Mutations in a minibinder directed at DNA polymerase III subunit chi

The target was DNA polymerase III subunit chi from a Gammaproteobacteria bacterium.

Target sequence: MAVNNEKTKVDFYILSGGDESGYMRYTCRLTEKAYKLKHRIYIHVDNDVKAQQFDELLWTFSQGSFIPHERLNNGMPQSPVVIGYNDTAPEGYGLLINLSKVIPDFYDKFARVAEVVADEDTLRQTSREHFRFYREQGLTPNIHQISL

Starting minibinder sequence: MSEALERLSEQSDEEEVGLVLIDIAVERVAEEGASVSAEDLFDEFADEIVRKTGLSRATLRRHIVRKLEFVIAQELAKQ

Backbone model:
């Protein structure tokens, strides 16, 4: 990381309403905004199935958008947006968008972390656990309430 | 150098390149209908896209062809 003495900035996006499709599309819009601001983005998901689903959605969620992206593999990624579920993160990415039930151990290698929380009771409970974890690390997460 | 290649070569940004290709695909479907091929469109512009973006041909083919397939299918459904 370029600046080791700066604390990671954490934002929570708490969604109300909508279904799985709405949650996934909101995450695509968030990714698009960050990409247009020239961020390099790592999207962390629970497993290979989720990675495939999000990979496919990023090119189809909007006809008028183009967001170069790829799934993390054993090679060095070339795209500004990378999707994975691995225990390690790619080098050179500054924004982590966490869609996983766990906070990856490498979260603190990113300047910014975004937690996106669907409108579902068990995920909200997980979100509260993630919020507590970040606070125990000395961070002060920002919370954004989003109505879908 | 076709007008389409000229439009593409003027872009300095990979997002803008992608958006121009979408516009080209829409125009081609309007002119040629179901005979439009996403693979053929990618191949037509591939050298320019690789040069402008700095990404590998394989990475670009994967994303661009699938995006163009989606766009072509949507445009054909409007007919």
């Amino acid at each position: 990381m370029a600046v080791n003495n700066e604390k990671t900035k954490v934002d929570f996006y708490i969604l109300s309403g909508g279904d799985e499709s709405g949650y996934m599309r909101y995450t695509c819009r968030l990714t698009e905004k960050a990409y247009k601001l020239k961020h390099r983005i790592y999207i962390h998901v629970d497993n290979d199935v989720k990675a495939q689903q999000f990979d496919e959605l990023l090119w189809t969620f909007s006809q008028g958008s183009f967001i170069p992206h790829e799934r993390l593999n054993n090679g060095m990624p070339q795209s500004p947006v990378v999707i994975g579920y691995n225990d390690t993160a790619p080098e050179g990415y500054g924004l982590l968008i966490n869609l996983s039930k766990v906070i990856p151990d490498f979260y603190d290698k990113f300047a910014r972390v975004a937690e996106v929380v669907a409108d579902e009771d068990t995920l909200r409970q997980t979100s509260r656990e993630h919020f507590r974890f970040y606070r125990e690390q000395g961070l002060t997460p920002n919370i954004h309430q989003i109505s879908l | 150098m076709s007008e389409a290649l000229e439009r593409l070569s003027e872009q300095s940004d990979e997002e803008e390149v992608g958006l121009v290709l979408i516009d080209i695909a829409v125009e081609r479907v309007a002119e040629e209908g179901a005979s439009v091929s996403a693979e053929d469109l990618f191949d037509e512009f591939a050298d320019e896209i690789v040069r402008k973006t700095g990404l590998s041909r394989a990475t670009l083919r994967r994303h661009i062809v699938r995006k163009l397939e989606f766009v072509i299918a949507q445009e054909l459904a409007k007919q």

All structures and binding effects described here were predicted by computation, and none was measured.

1. The F70A variant was assessed, and its predicted binding was weaker than that of the starting design, which remained the running best. Phe70, in binder helix 4, had rested against target Thr60, whereas the variant could not be placed reliably on the target. A methyl group probably could not cover the surface that the aromatic ring had occupied.

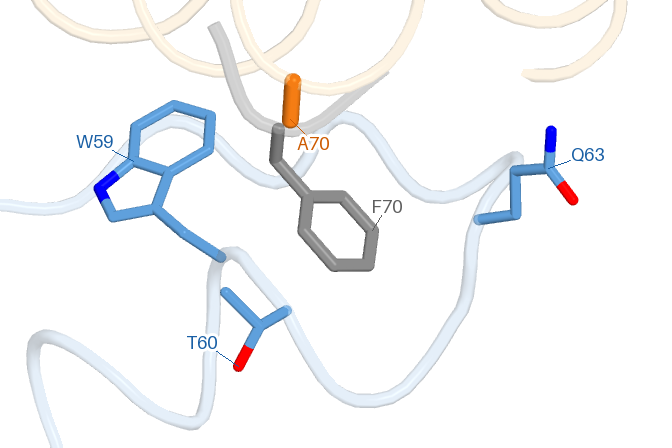
F70A is shown with the old side chain in gray, the new one in orange, and target Trp59, Thr60 and Gln63 in blue. Here and below, any dashes link polar atoms that lie close in one sampled model; the text follows the consensus of the predictions, so the two can differ.

2. L55F was tried, and modelled binding dropped. Leu55, in a binder loop, had only grazed target Gln78, yet the variant had no well-defined binding mode. So marginal a contact did not explain the loss, although the loop may have accommodated a rigid ring poorly.

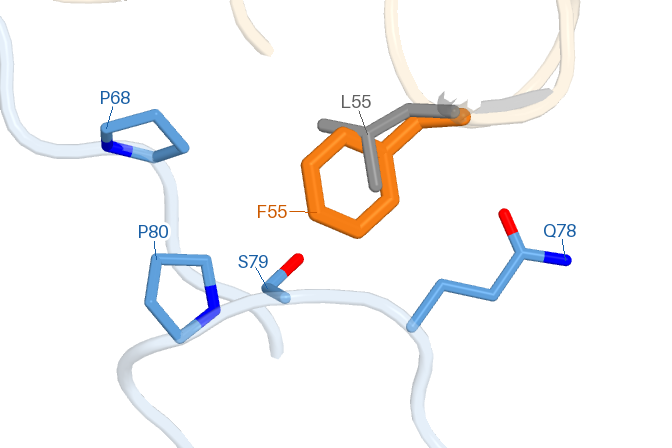
L55F is shown with the variant laid onto the earlier design's pose, beside target Pro68, Gln78, Ser79 and Pro80.

3. For L19P+R66D, the predicted effect on binding was unfavorable. Binder Leu19 in helix 2 had contacted target Ser65, and binder Arg66 in helix 4 had lain against target Trp59; no dependable complex emerged after mutation. Proline tends to break helices, and aspartate replaces a long cationic side chain with a short anionic one, so either could have been responsible.

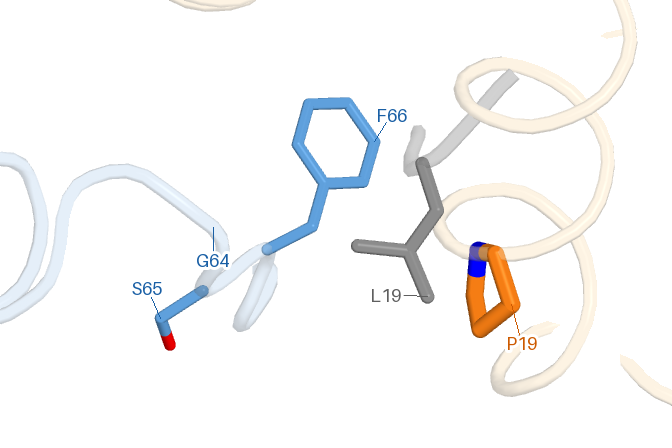
L19P is shown with target Gly64, Ser65 and Phe66.

4. With S56P+E75K, computed binding came out weaker than for the running best. Binder Ser56, in a loop, had hydrogen-bonded to target Gln78, and binder Glu75, in helix 4, to target Gln63. The variant's placement was uncertain, but both bonds were plausibly at risk, since proline lacks a hydroxyl and the lysine side chain cannot accept a hydrogen bond as glutamate does.

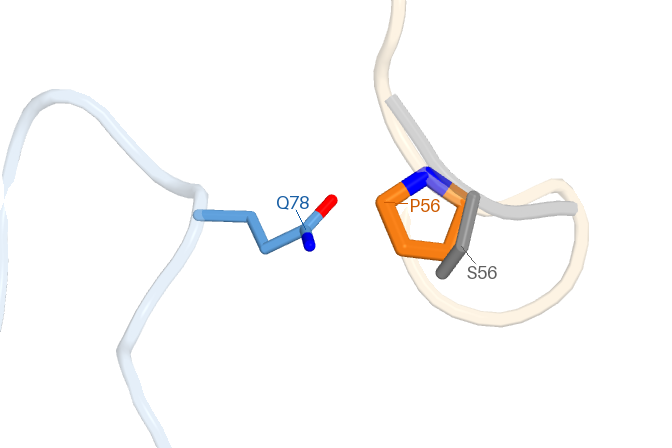
S56P is shown with target Gln78.

5. The I64F+R66W variant was assessed and was predicted to bind more weakly than the running best. In binder helix 4, Ile64 had touched target Phe66 and Arg66 had touched target Trp59. Offering aromatic partners to these aromatic residues gave no reliable bound arrangement, perhaps because one or both new rings were too bulky.

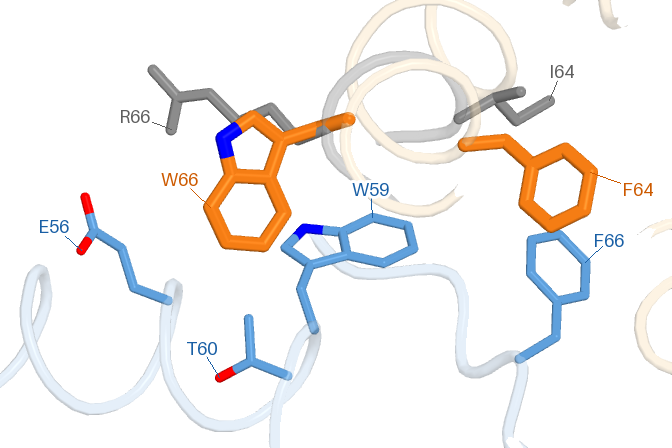
I64F+R66W is shown with target Glu56, Trp59, Thr60 and Phe66.

6. I22E+H63R was tried, and binding fell in the model. Binder Ile22 in helix 2 had brushed target Gln63 and Ser65, while binder His63 in helix 4 had sat against target Trp59 and His69, hydrogen-bonding to the latter's backbone. The new contacts could not be assigned with confidence. Arginine may have been too long to preserve that bond, or glutamate may have disturbed a nonpolar site.

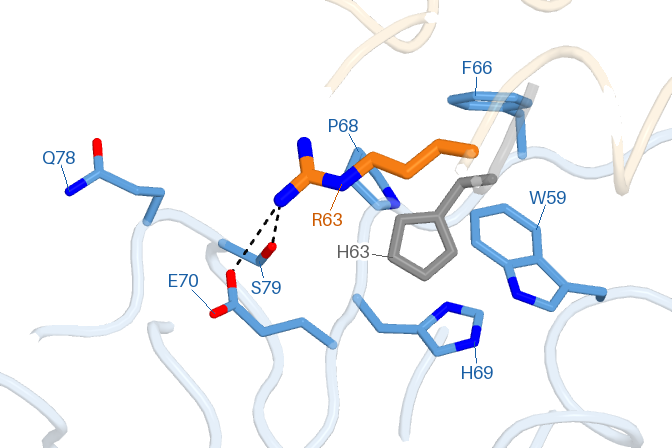
H63R is shown with target Trp59, Phe66, Pro68, His69, Glu70, Gln78 and Ser79.

7. For D40E+I64M, the predicted effect on binding was strongly favorable, and the variant became the running best. Binder position 40, in helix 3, had no persistent target contact with either side chain. Binder Met64 met target Phe66 as isoleucine had, and binder Glu15 lost its packing against target Lys36. These contacts did not explain the large gain. Glutamate suits helices better than aspartate, and methionine can adapt to an aromatic face, but neither mutation was tested alone here.

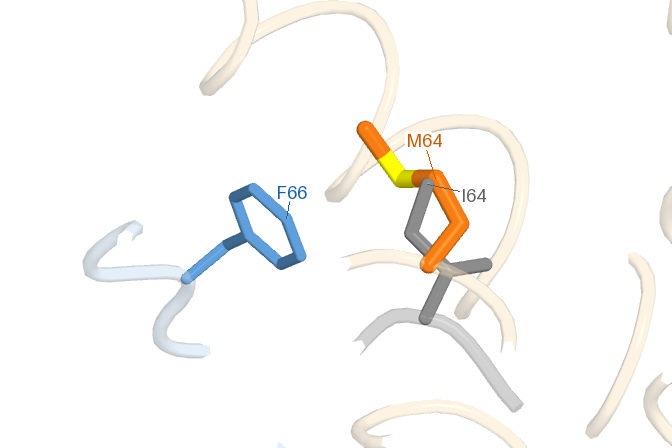
I64M is shown with target Phe66.

8. With E14D+E75D, predicted binding came out far weaker than for the running best. Binder Glu14 in helix 2 had lain against target Phe66 and Pro68, and binder Glu75 had hydrogen-bonded to target Gln63. The variant found no convincing position on the target. Both mutations kept the charge while removing a methylene group, which suggested that reach mattered at one or both sites.

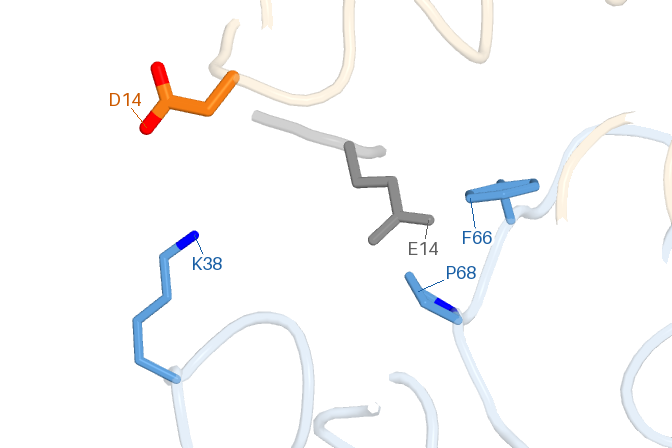
E14D is shown with the variant laid onto the earlier design's pose, beside target Lys38, Phe66 and Pro68.

9. The D13I+R62N variant was assessed, and its computed binding was much weaker than that of the running best. Binder Asp13, in a loop, had formed a salt bridge with target Lys38, whereas binder Arg62 in helix 4 had only skimmed target Glu70 and Gln78. No trustworthy complex was obtained. Isoleucine cannot form the salt bridge, making its loss a plausible cause, though R62N may have contributed.

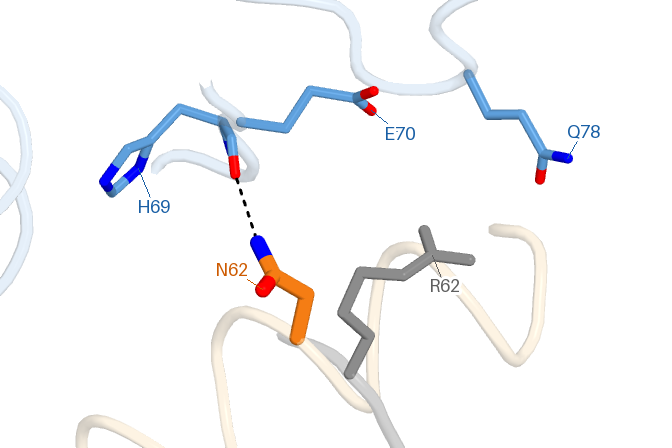
R62N is shown with target His69, Glu70 and Gln78.

10. L55K was tried, and modelled binding rose, so the mutation joined D40E+I64M in the running best. In this background, neither leucine nor lysine at binder position 55 contacted the target consistently, leaving the gain unexplained by contacts. Given the earlier loss with phenylalanine, the loop may have preferred a flexible, water-compatible side chain to a hydrophobic one.

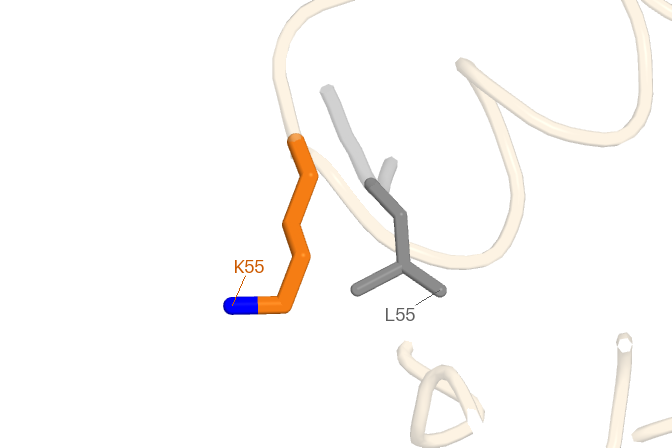
L55K is shown, with no target residue close enough to be drawn.

11. For L19D, the predicted effect on binding was strongly unfavorable. Binder Leu19 had nestled against target Ser65 and Phe66, and with aspartate the binding mode became indeterminate. Burying a carboxylate beside an aromatic ring without a compensating charge was probably costly. A need for nonpolar bulk on an intact helix would also fit the loss with L19P+R66D.

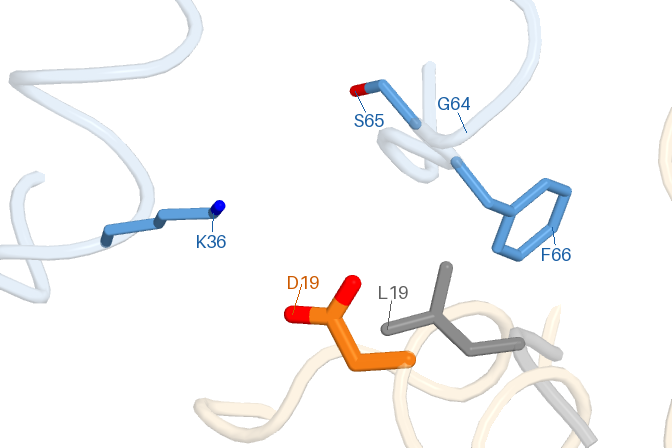
L19D is shown with target Lys36, Gly64, Ser65 and Phe66.

12. With D43E+A73R, computed binding came out stronger than for the running best, and both mutations were carried forward. Binder positions 43 (helix 3) and 73 (helix 4) had no lasting target contact before or after. Elsewhere, binder Phe70 exchanged its contact with target Trp59 for one with target Gln63. An indirect effect on helix stability or positioning was possible, but could not be assigned to either mutation.

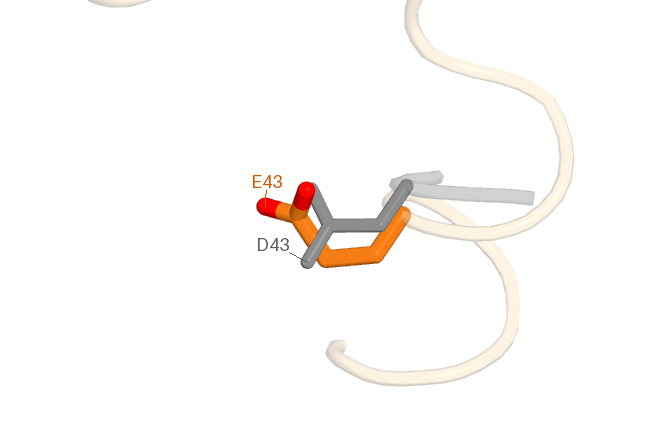
D43E is shown, with no target residue near enough to be drawn.

13. The A58E+M64I variant was assessed, and its predicted binding was on par with that of the running best, which was retained. Binder position 58 in helix 4 made no stable target contact as alanine or glutamate, and binder Ile64 met target Phe66 as methionine had. Both mutations appeared to be tolerated, although opposing effects could have cancelled.

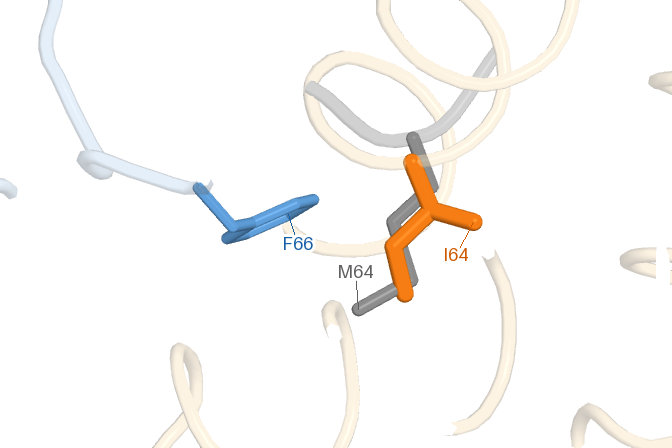
M64I, from the A58E+M64I variant, is shown with target Phe66.

14. M64I was tried alone, and binding held steady in the model, so the binder kept Met64. Either side chain lay against target Phe66, suggesting that both offered a suitable nonpolar surface. By comparison, A58E appeared roughly neutral. The result also pointed to D40E as the source of the gain in variant 7, but only tentatively, because the background had since changed.

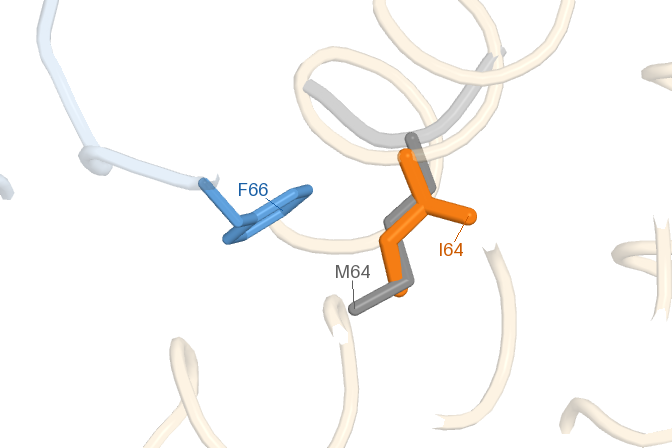
The single mutation M64I is shown with target Phe66.

15. For I22T+K67L, the predicted effect on binding was highly unfavorable. Binder Lys67 in helix 4 had hydrogen-bonded to the backbone of target Trp59, Ser62, Gln63 and Ser65 while lying against target Trp59 and Phe66. Binder Ile22 had made only glancing contact with target Gln63 and Ser65. The variant could not be positioned with confidence. Leucine has no ammonium group to offer backbone carbonyls, so K67L was the likelier cause, although it was not isolated.

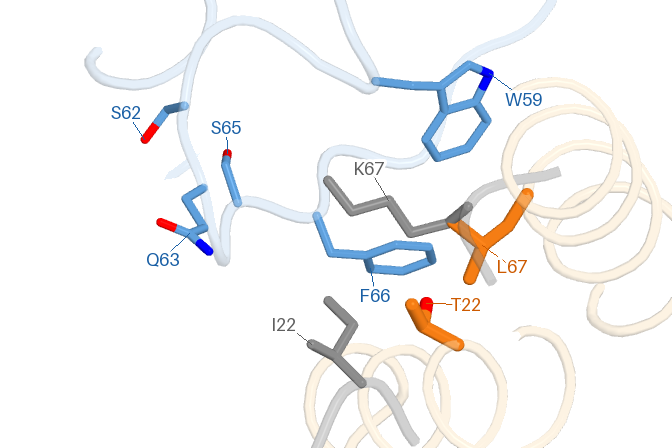
I22T+K67L is shown with target Trp59, Ser62, Gln63, Ser65 and Phe66.

16. With E14D+M64T, predicted binding came out far weaker than for the running best. Binder Glu14 had packed against target Phe66 and Pro68, and binder Met64 against the same Phe66; the shorter aspartate and threonine scarcely reached that ring. Binder Glu15 also lost its packing against it. Poorer coverage of target Phe66 probably underlay the loss. Both variants containing E14D fared much worse, but each carried a second mutation.

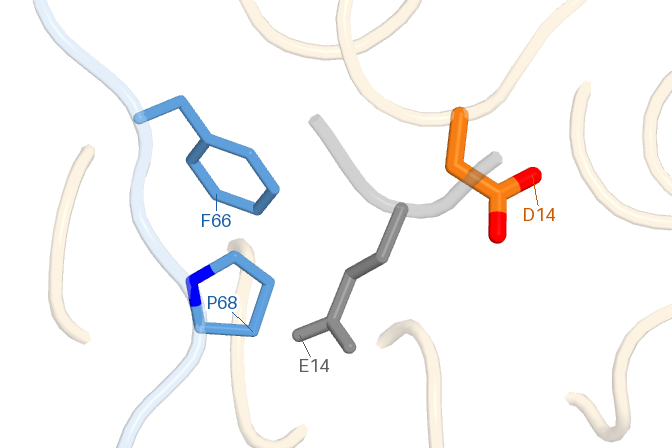
E14D is shown with target Phe66 and Pro68.

The best design overall was variant 12, which carried D40E+D43E+L55K+I64M+A73R. It was predicted to bind far more strongly than the starting design, with a confidently modelled interface.

Final minibinder sequence: MSEALERLSEQSDEEEVGLVLIDIAVERVAEEGASVSAEELFEEFADEIVRKTGKSRATLRRHMVRKLEFVIRQELAKQ

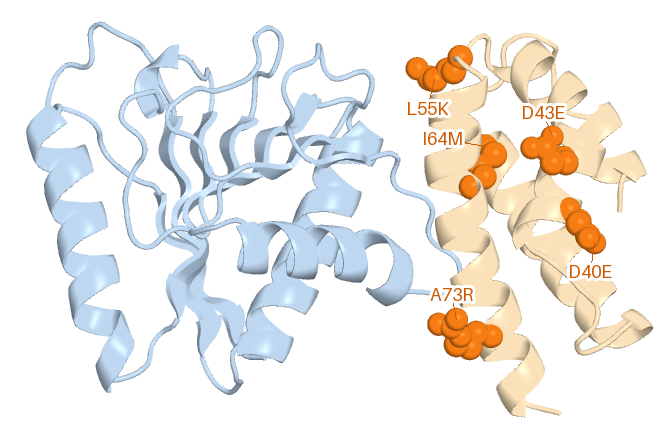
The whole final complex is shown with the target in pale blue, the binder in pale orange, and side chains that differ from the start as orange spheres.

Taken together, the predictions favored a binder that covered target Trp59 and Phe66 and satisfied the neighboring backbone. In binder helix 4, this meant a long cationic hydrogen-bond donor at Lys67, a compact polar ring at His63 for the backbone of target His69, and methionine or isoleucine at position 64 against target Phe66. Binder Arg66 lay on target Trp59 and formed a salt bridge with target Glu56, while the large nonpolar side chain of binder Phe70 covered target Thr60 and Gln63. Binder Val71 and Glu75 also engaged target Gln63, and binder Thr59 hydrogen-bonded to target Gln78.

In and beside binder helix 2, the favored arrangement placed nonpolar Leu19 against target Ser65 and the full length of Glu14 against target Phe66 and Pro68. Acidic binder Asp13 and Glu15 paired with target Lys38 and Lys36, respectively, and the latter binder residue also rested on target Tyr35 and Phe66.

Single mutations argued against alanine at binder position 70, aspartate at 19 and phenylalanine at 55. Paired mutations argued, less specifically, against prolines at contact sites, shortened glutamates, added aromatic bulk at 64 and 66, and removal of salt-bridge or backbone-bonding groups. The predictions favored preserving the chemistry of the interface while placing long, charged side chains at sites outside it, as with binder Glu40, Glu43, Lys55 and Arg73, of which only Lys55 was tested alone.